Engineer: The binder covers several strands of its target, a DUF2147 domain-containing protein from Acetobacteraceae, along with the neighbouring loops.

The target is: MRVVLVAAVLAWAGAAAGQGMPTGRWLTQDRDAVIAIEPCGTALCGQIVGITLDHPDDPTPVDNMGRPQCGLTIITGAVPDGEAWAMQILDPRNGAAYRARMHVDTQGRLQVRGFIGIPLLGRTQAWTPYAGVLTPDCILPRPSSAVP

The starting binder, a 68-residue minibinder, is: QISLNFAPEEQPDARRFYRIARAAYDALLQKARSQGPSALSAEERLELEELERAIRIFEERFREEAEQ

Predicted complex (target, then binder):
Amino acid sequence: MRVVLVAAVLAWAGAAAGQGMPTGRWLTQDRDAVIAIEPCGTALCGQIVGITLDHPDDPTPVDNMGRPQCGLTIITGAVPDGEAWAMQILDPRNGAAYRARMHVDTQGRLQVRGFIGIPLLGRTQAWTPYAGVLTPDCILPRPSSAVP
Amino acid sequence: QISLNFAPEEQPDARRFYRIARAAYDALLQKARSQGPSALSAEERLELEELERAIRIFEERFREEAEQ
Repeated sequence: MRVVLVAAVLAWAGAAAGQGMPTGRWLTQDRDAVIAIEPCGTALCGQIVGITLDHPDDPTPVDNMGRPQCGLTIITGAVPDGEAWAMQILDPRNGAAYRARMHVDTQGRLQVRGFIGIPLLGRTQAWTPYAGVLTPDCILPRPSSAVP
Repeated sequence: QISLNFAPEEQPDARRFYRIARAAYDALLQKARSQGPSALSAEERLELEELERAIRIFEERFREEAEQ
């Protein structure tokens, strides 16, 4: 009778958990935009690739300078900083720029905190992965009018 | 209409944020005064500039409210 000794090797790969790359397509918290985050030189940048219109005949939104928001770069210079990424983020509505930090949480959401001065003087949004349709005109499919 | 609004001065507790900004700003100024301006790191110099801007935004908002 042979006794089989099984050595249990407990290797936790937990160090990789919750540390996903912030690249990809992200639906903003208010679900009015999709931001594509991709490499740009030695950093990451984010561009508007999706926009929700209030009405189908509305013109495509412009920024505070009258430029189309479609294709506009709003995240610049994103580099690793500790367990997060540090960058600048632009509100295209009024041209306000914030220092910001972002990280992918354990639920796969992109936590984006924009702030003035110190991170405590800011707000956080949670962006969710977007796998829907994108078109060159940036117009997102409208949700059903019968559903809120 | 896309809104990426991170503005703390537009929140109901804007005066609390103002006090925090003021305290952080004054601490950086005190550091620079007591240790020389070169004692601030590049990050701290950026924070000082951004805090100064935030303080001006808060004070203008509060001035506008007082005029109502």

How does it sit?

Analyst: Its N-terminal loop lies across the strands, and its two helices meet a hydrophobic target loop running from Ile116 to Leu121. All the structures and outcomes here are computed, not measured.

Engineer: My colleague expects Glu50Arg to bind more poorly than the parent sequence. Is that so?

Analyst: Yes, the prediction agrees. Glu50, in the binder's second helix, forms a salt bridge with the target's Arg99 and a hydrogen bond to its Gly117 backbone. The variant has no reliable placement, plausibly because arginine sets one positive charge against another.

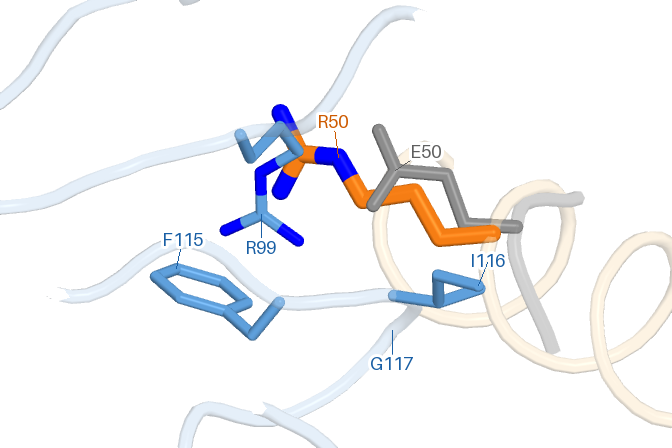
Glu50Arg laid onto the parent's pose near target Arg99, Ile116 and Gly117, with the old side chain gray, the new one orange and target residues blue. Here and below, any dashes link polar atoms that lie close in one sampled model; the text follows the consensus of the predictions, so the two can differ.

Engineer: Does Phe17Asn/Glu50Asn weaken or strengthen binding?

Analyst: It weakens predicted binding, and the docking becomes uncertain. Phe17, in the first helix, loses the ring that rests on the target's Leu121, while position 50 loses its charge. Either could be responsible.

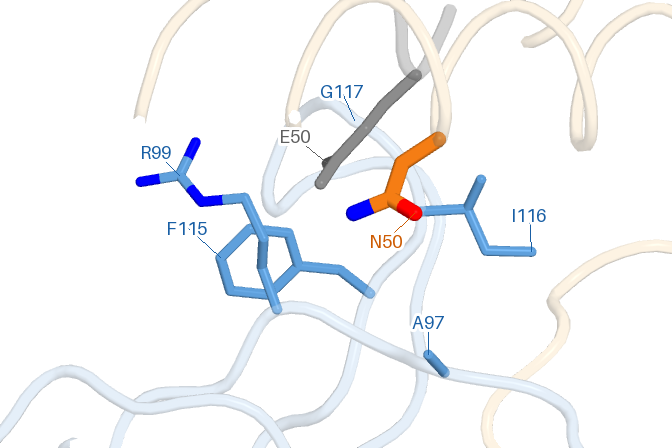
Glu50Asn near target Arg99, Ile116 and Gly117.

Engineer: I'm considering ordering Arg53Trp. Better or worse?

Analyst: Worse, as modelled. Arg53, in the second helix, only grazes the target's Ala97 and Ile116. A rigid indole may be hard to accommodate there, but no dependable complex emerges to show it.

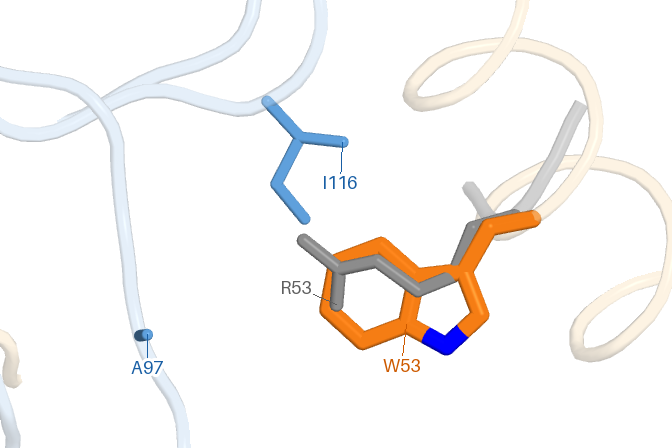
Arg53Trp laid onto the parent's pose near target Ala97 and Ile116.

Engineer: Judge Ala54Leu: does binding drop?

Analyst: No, predicted binding climbs. Alanine at this second-helix position touches the target's Ile116, whereas leucine also reaches Leu121, probably filling hydrophobic space between them. The binder's Ile2 also picks up contact with target Asp32. This becomes the parent sequence.

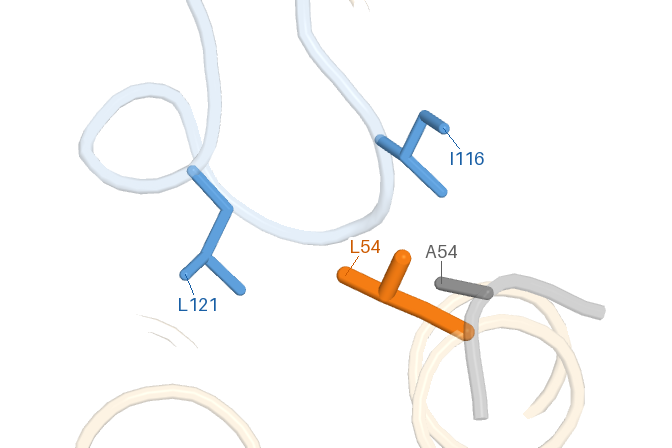
Ala54Leu with target Ile116 and Leu121.

Engineer: Is my colleague right that Ala21Asn/Arg53Met binds more poorly?

Analyst: Yes, far more poorly in the prediction, with no settled binding position. Ala21, in the first helix, sits against the target's Leu121, where a polar amide may be unwelcome. Arg53 only brushes target Ile116, but the swaps cannot be judged separately.

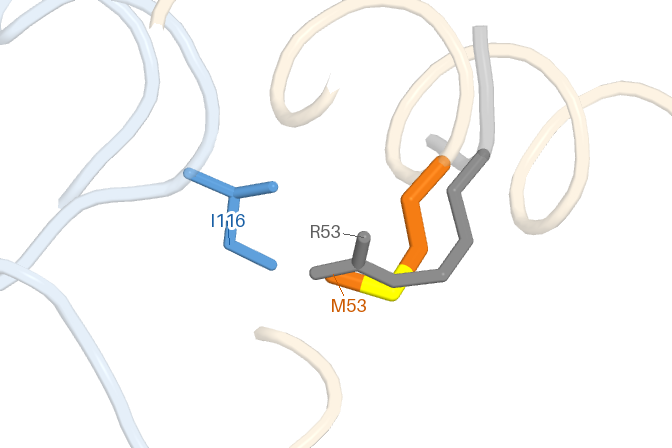
Arg53Met laid onto the parent's pose near target Ile116.

Engineer: Does Gln11Ser/Leu46Ile strengthen or weaken it?

Analyst: It strengthens computed binding, and both swaps carry forward. Serine gives up Gln11's contact from the binder's loop to target Arg123, and Ile46 in the second helix only skims target Arg99, which leucine leans on. Elsewhere, the binder's Leu4 gains a backbone hydrogen bond to target Gln125, while its Ile2 leaves Asp32 and its Phe6 leaves Gln125. These contacts don't clearly explain the gain.

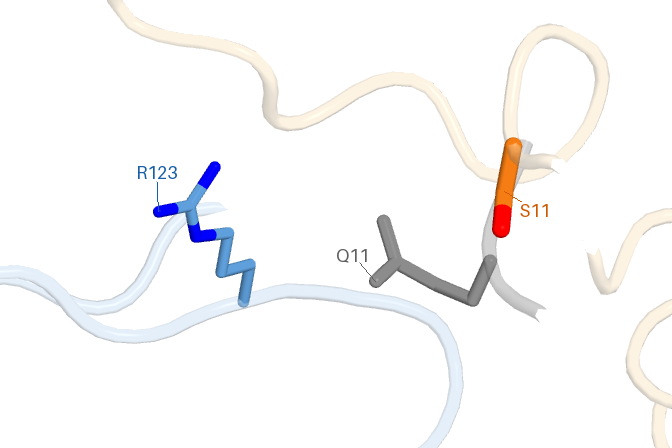
Gln11Ser near target Arg123.

Engineer: Would Pro8Trp be a better or worse order?

Analyst: Much worse, by prediction. Pro8, in the binder's loop, nestles against the target's Ile116 and Leu121. Tryptophan adds bulk and removes proline's backbone constraint, and either might explain why the variant cannot be placed reliably.

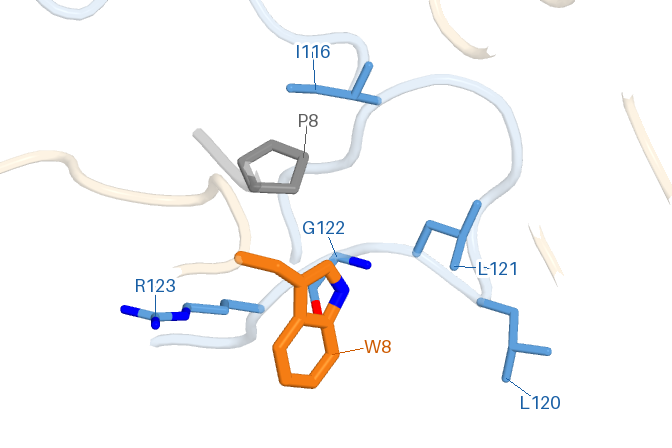
Pro8Trp near target Ile116, Leu121 and Arg123.

Engineer: Does binding drop with Leu54Ile/Glu64Arg?

Analyst: No, it is predicted to hold steady. Ile54 keeps the target's Ile116 but loses Leu121, and the binder's Glu50 no longer presses on target Gly117. Position 64, further along the second helix, makes no lasting target contact with either charge. The parent sequence stays.

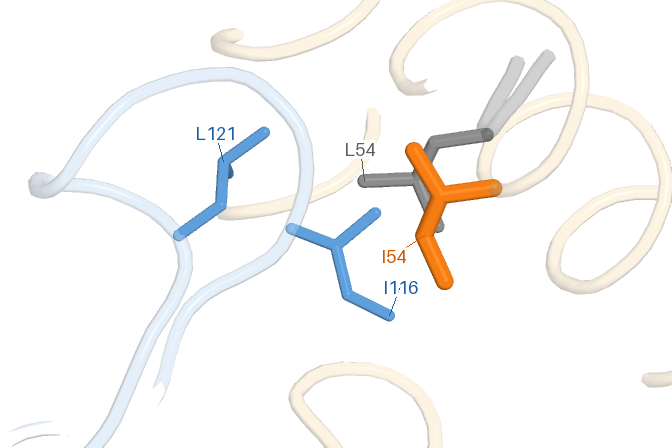
Leu54Ile with target Ile116 and Leu121.

Engineer: My colleague thinks Phe6Asn binds more poorly. Your opinion?

Analyst: The prediction agrees, by a large margin. From the binder's loop, Phe6 lies against the target's Ile89, Tyr98, Val112, Gly114 and Arg123. A small polar amide cannot cover that largely hydrophobic strand surface, and the loss of a credible complex suggests the ring is an anchor.

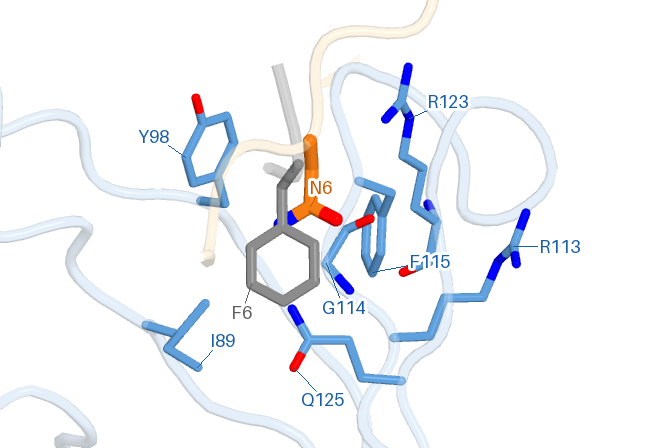
Phe6Asn near target Ile89, Tyr98, Gly114 and Arg123.

Engineer: Does Ile20Val/Leu54Tyr weaken or strengthen binding?

Analyst: It greatly weakens modelled binding, leaving the arrangement unresolved. Ile20, in the first helix, touches the target's Leu120 and Leu121, and Leu54 spans its Ile116 and Leu121. Valine may fall short, tyrosine may crowd the site, or both.

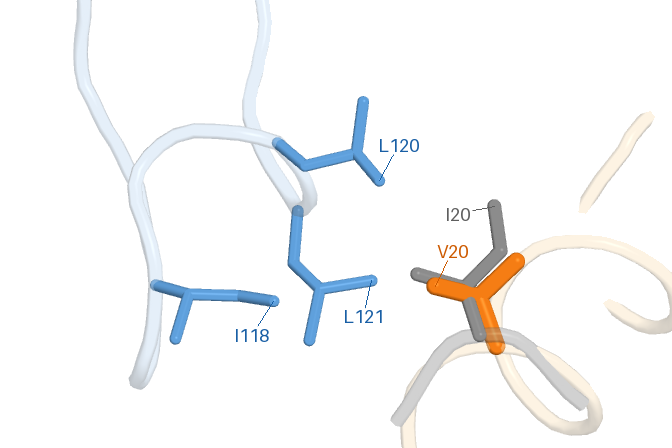
Ile20Val near target Ile118, Leu120 and Leu121.

Engineer: Should I expect better or worse if I order Leu54Phe?

Analyst: Expect far worse binding. No trustworthy pose results, although phenylalanine is hydrophobic too. I infer that the space by the target's Ile116 and Leu121 suits a branched aliphatic chain better than a broad ring.

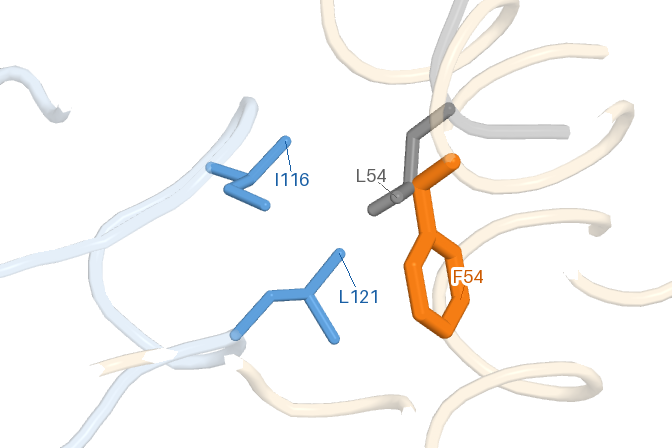
Leu54Phe near target Ile116 and Leu121.

Engineer: Judge Leu54Ala: does binding fall?

Analyst: Yes, predicted binding falls sharply, and the placement becomes doubtful. Alanine presumably cannot span the target's Ile116 and Leu121. Yet the starting binder docks with alanine here, so the swaps at 11 and 46 may make it more dependent on leucine.

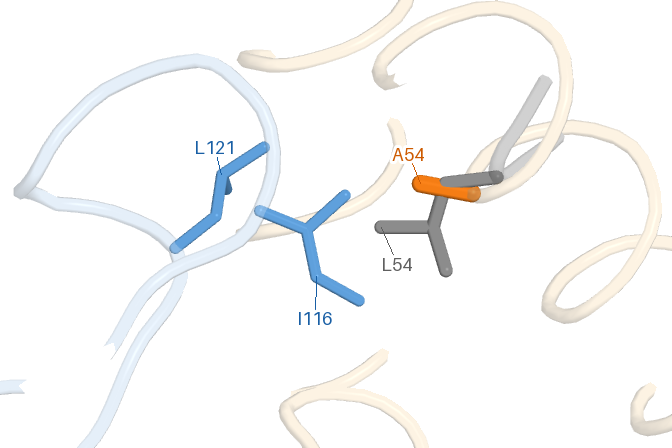
Leu54Ala near target Ile116 and Leu121.

Engineer: Does Glu50Asp bind more poorly, as my colleague suspects?

Analyst: Yes, in the prediction. Aspartate touches the target's Ile116 and Gly117 but loses both the Arg99 salt bridge and the Gly117 hydrogen bond. It keeps the charge but is one carbon shorter, so reach seems to matter too.

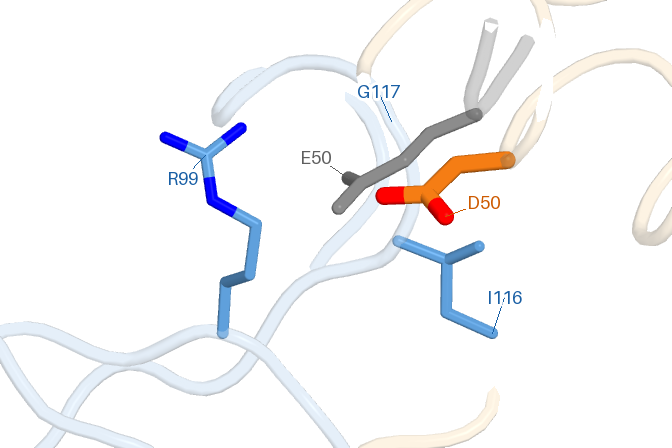
Glu50Asp with target Arg99, Ile116 and Gly117.

Engineer: Does Glu47Lys strengthen or weaken binding?

Analyst: It weakens computed binding greatly. Glu47, in the second helix, rests on the target's Ile118. Lysine leaves it and hovers by target Gly117 and Arg99, whose charge may repel it. The binder's loop also rearranges, gaining hydrogen bonds to target Tyr98 and Arg123 but losing those to Gln125 and a contact with Arg93.

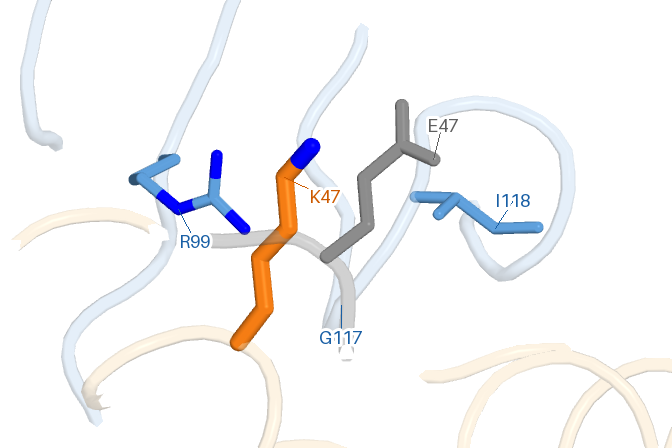
Glu47Lys with target Arg99, Gly117 and Ile118.

Engineer: Is Phe17Leu/Glu43Phe a better or worse one to order?

Analyst: Far worse, as predicted, with no convincing docked structure. Leucine shrinks the side chain facing the target's Leu121, and phenylalanine removes the salt bridge from Glu43, in the second helix, to target Arg99. The blame cannot be divided.

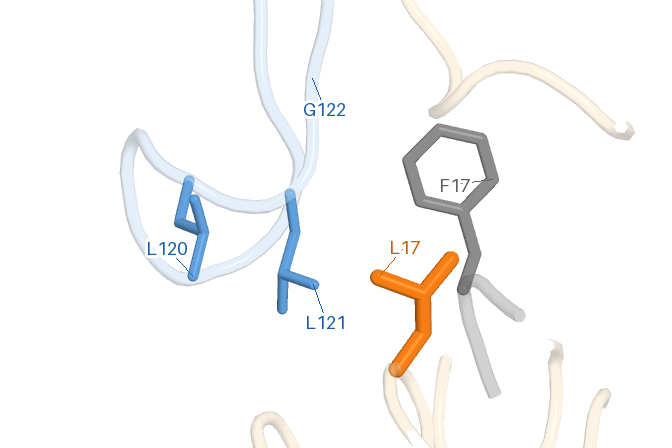
Phe17Leu near target Leu120, Leu121 and Gly122.

Engineer: Does binding drop with Ala7Ile?

Analyst: No, modelled binding rises. Ala7, in the binder's loop, scarcely reaches the target's Tyr98, while isoleucine settles against both Tyr98 and Ile116, likely burying more hydrophobic surface. Around target Arg123, the binder's Phe6 trades packing for a backbone-to-backbone hydrogen bond, its Pro8 makes contact and its Asp13 forms a salt bridge. This becomes the parent sequence.

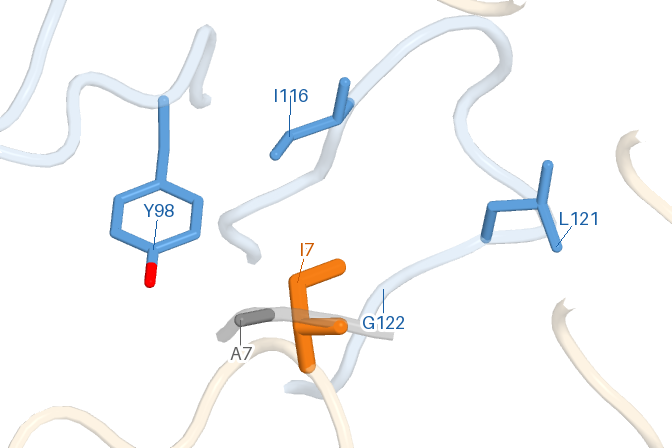
Ala7Ile with target Tyr98 and Ile116.

Engineer: My colleague believes Asn5Phe binds more poorly. Is that true?

Analyst: Yes, according to the prediction. Asn5, in the binder's loop, has a backbone hydrogen bond with the target's Arg123. Phenylalanine lies against target Arg93 instead, and the binder's Leu4 loses its hydrogen bond to target Gln125. The ring may pull the loop out of position.

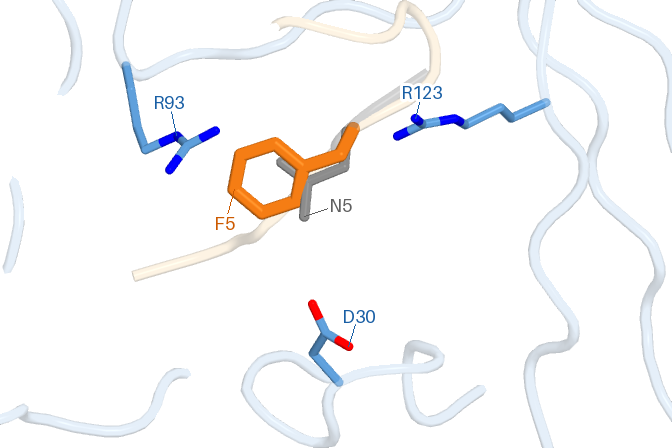
Asn5Phe with target Asp30, Arg93 and Arg123.

Engineer: Which design comes out best overall?

Analyst: Ala7Ile/Gln11Ser/Leu46Ile/Ala54Leu, which has a confidently modelled interface and is predicted to bind far better than the starting binder.

Its sequence is: QISLNFIPEESPDARRFYRIARAAYDALLQKARSQGPSALSAEERIELEELERLIRIFEERFREEAEQ

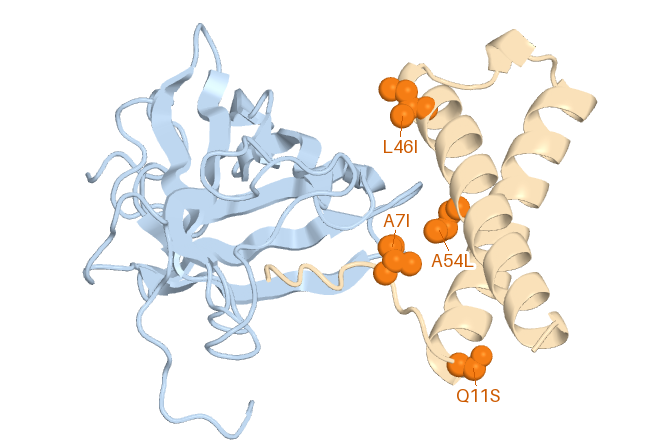
The final complex, with the target pale blue, the binder pale orange and the side chains that differ from the start as orange spheres.

Engineer: So what does this target want from a binder?

Analyst: The predictions favor a loop that hydrogen-bonds to the target's Arg123 and Gln125, with asparagine at binder position 5, phenylalanine at 6, isoleucine at 7 and proline at 8. They favor hydrophobic cover for the target's Ile116 and Leu121, with leucine at binder position 54, where isoleucine seems tolerated. Binder Phe17 and Ile20 add to that cover, though neither is tested alone.

They also favor acidic binder residues near the target's arginines: Glu43 and Glu50 bridging to Arg99, Glu47 nearby on Ile118, and Asp13 bridging to Arg123. In the binder, they disfavor positive charge at 47 or 50, a shorter acid at 50, a small polar residue at 6, alanine at 54, and bulky aromatics at 5, 8, 53 or 54.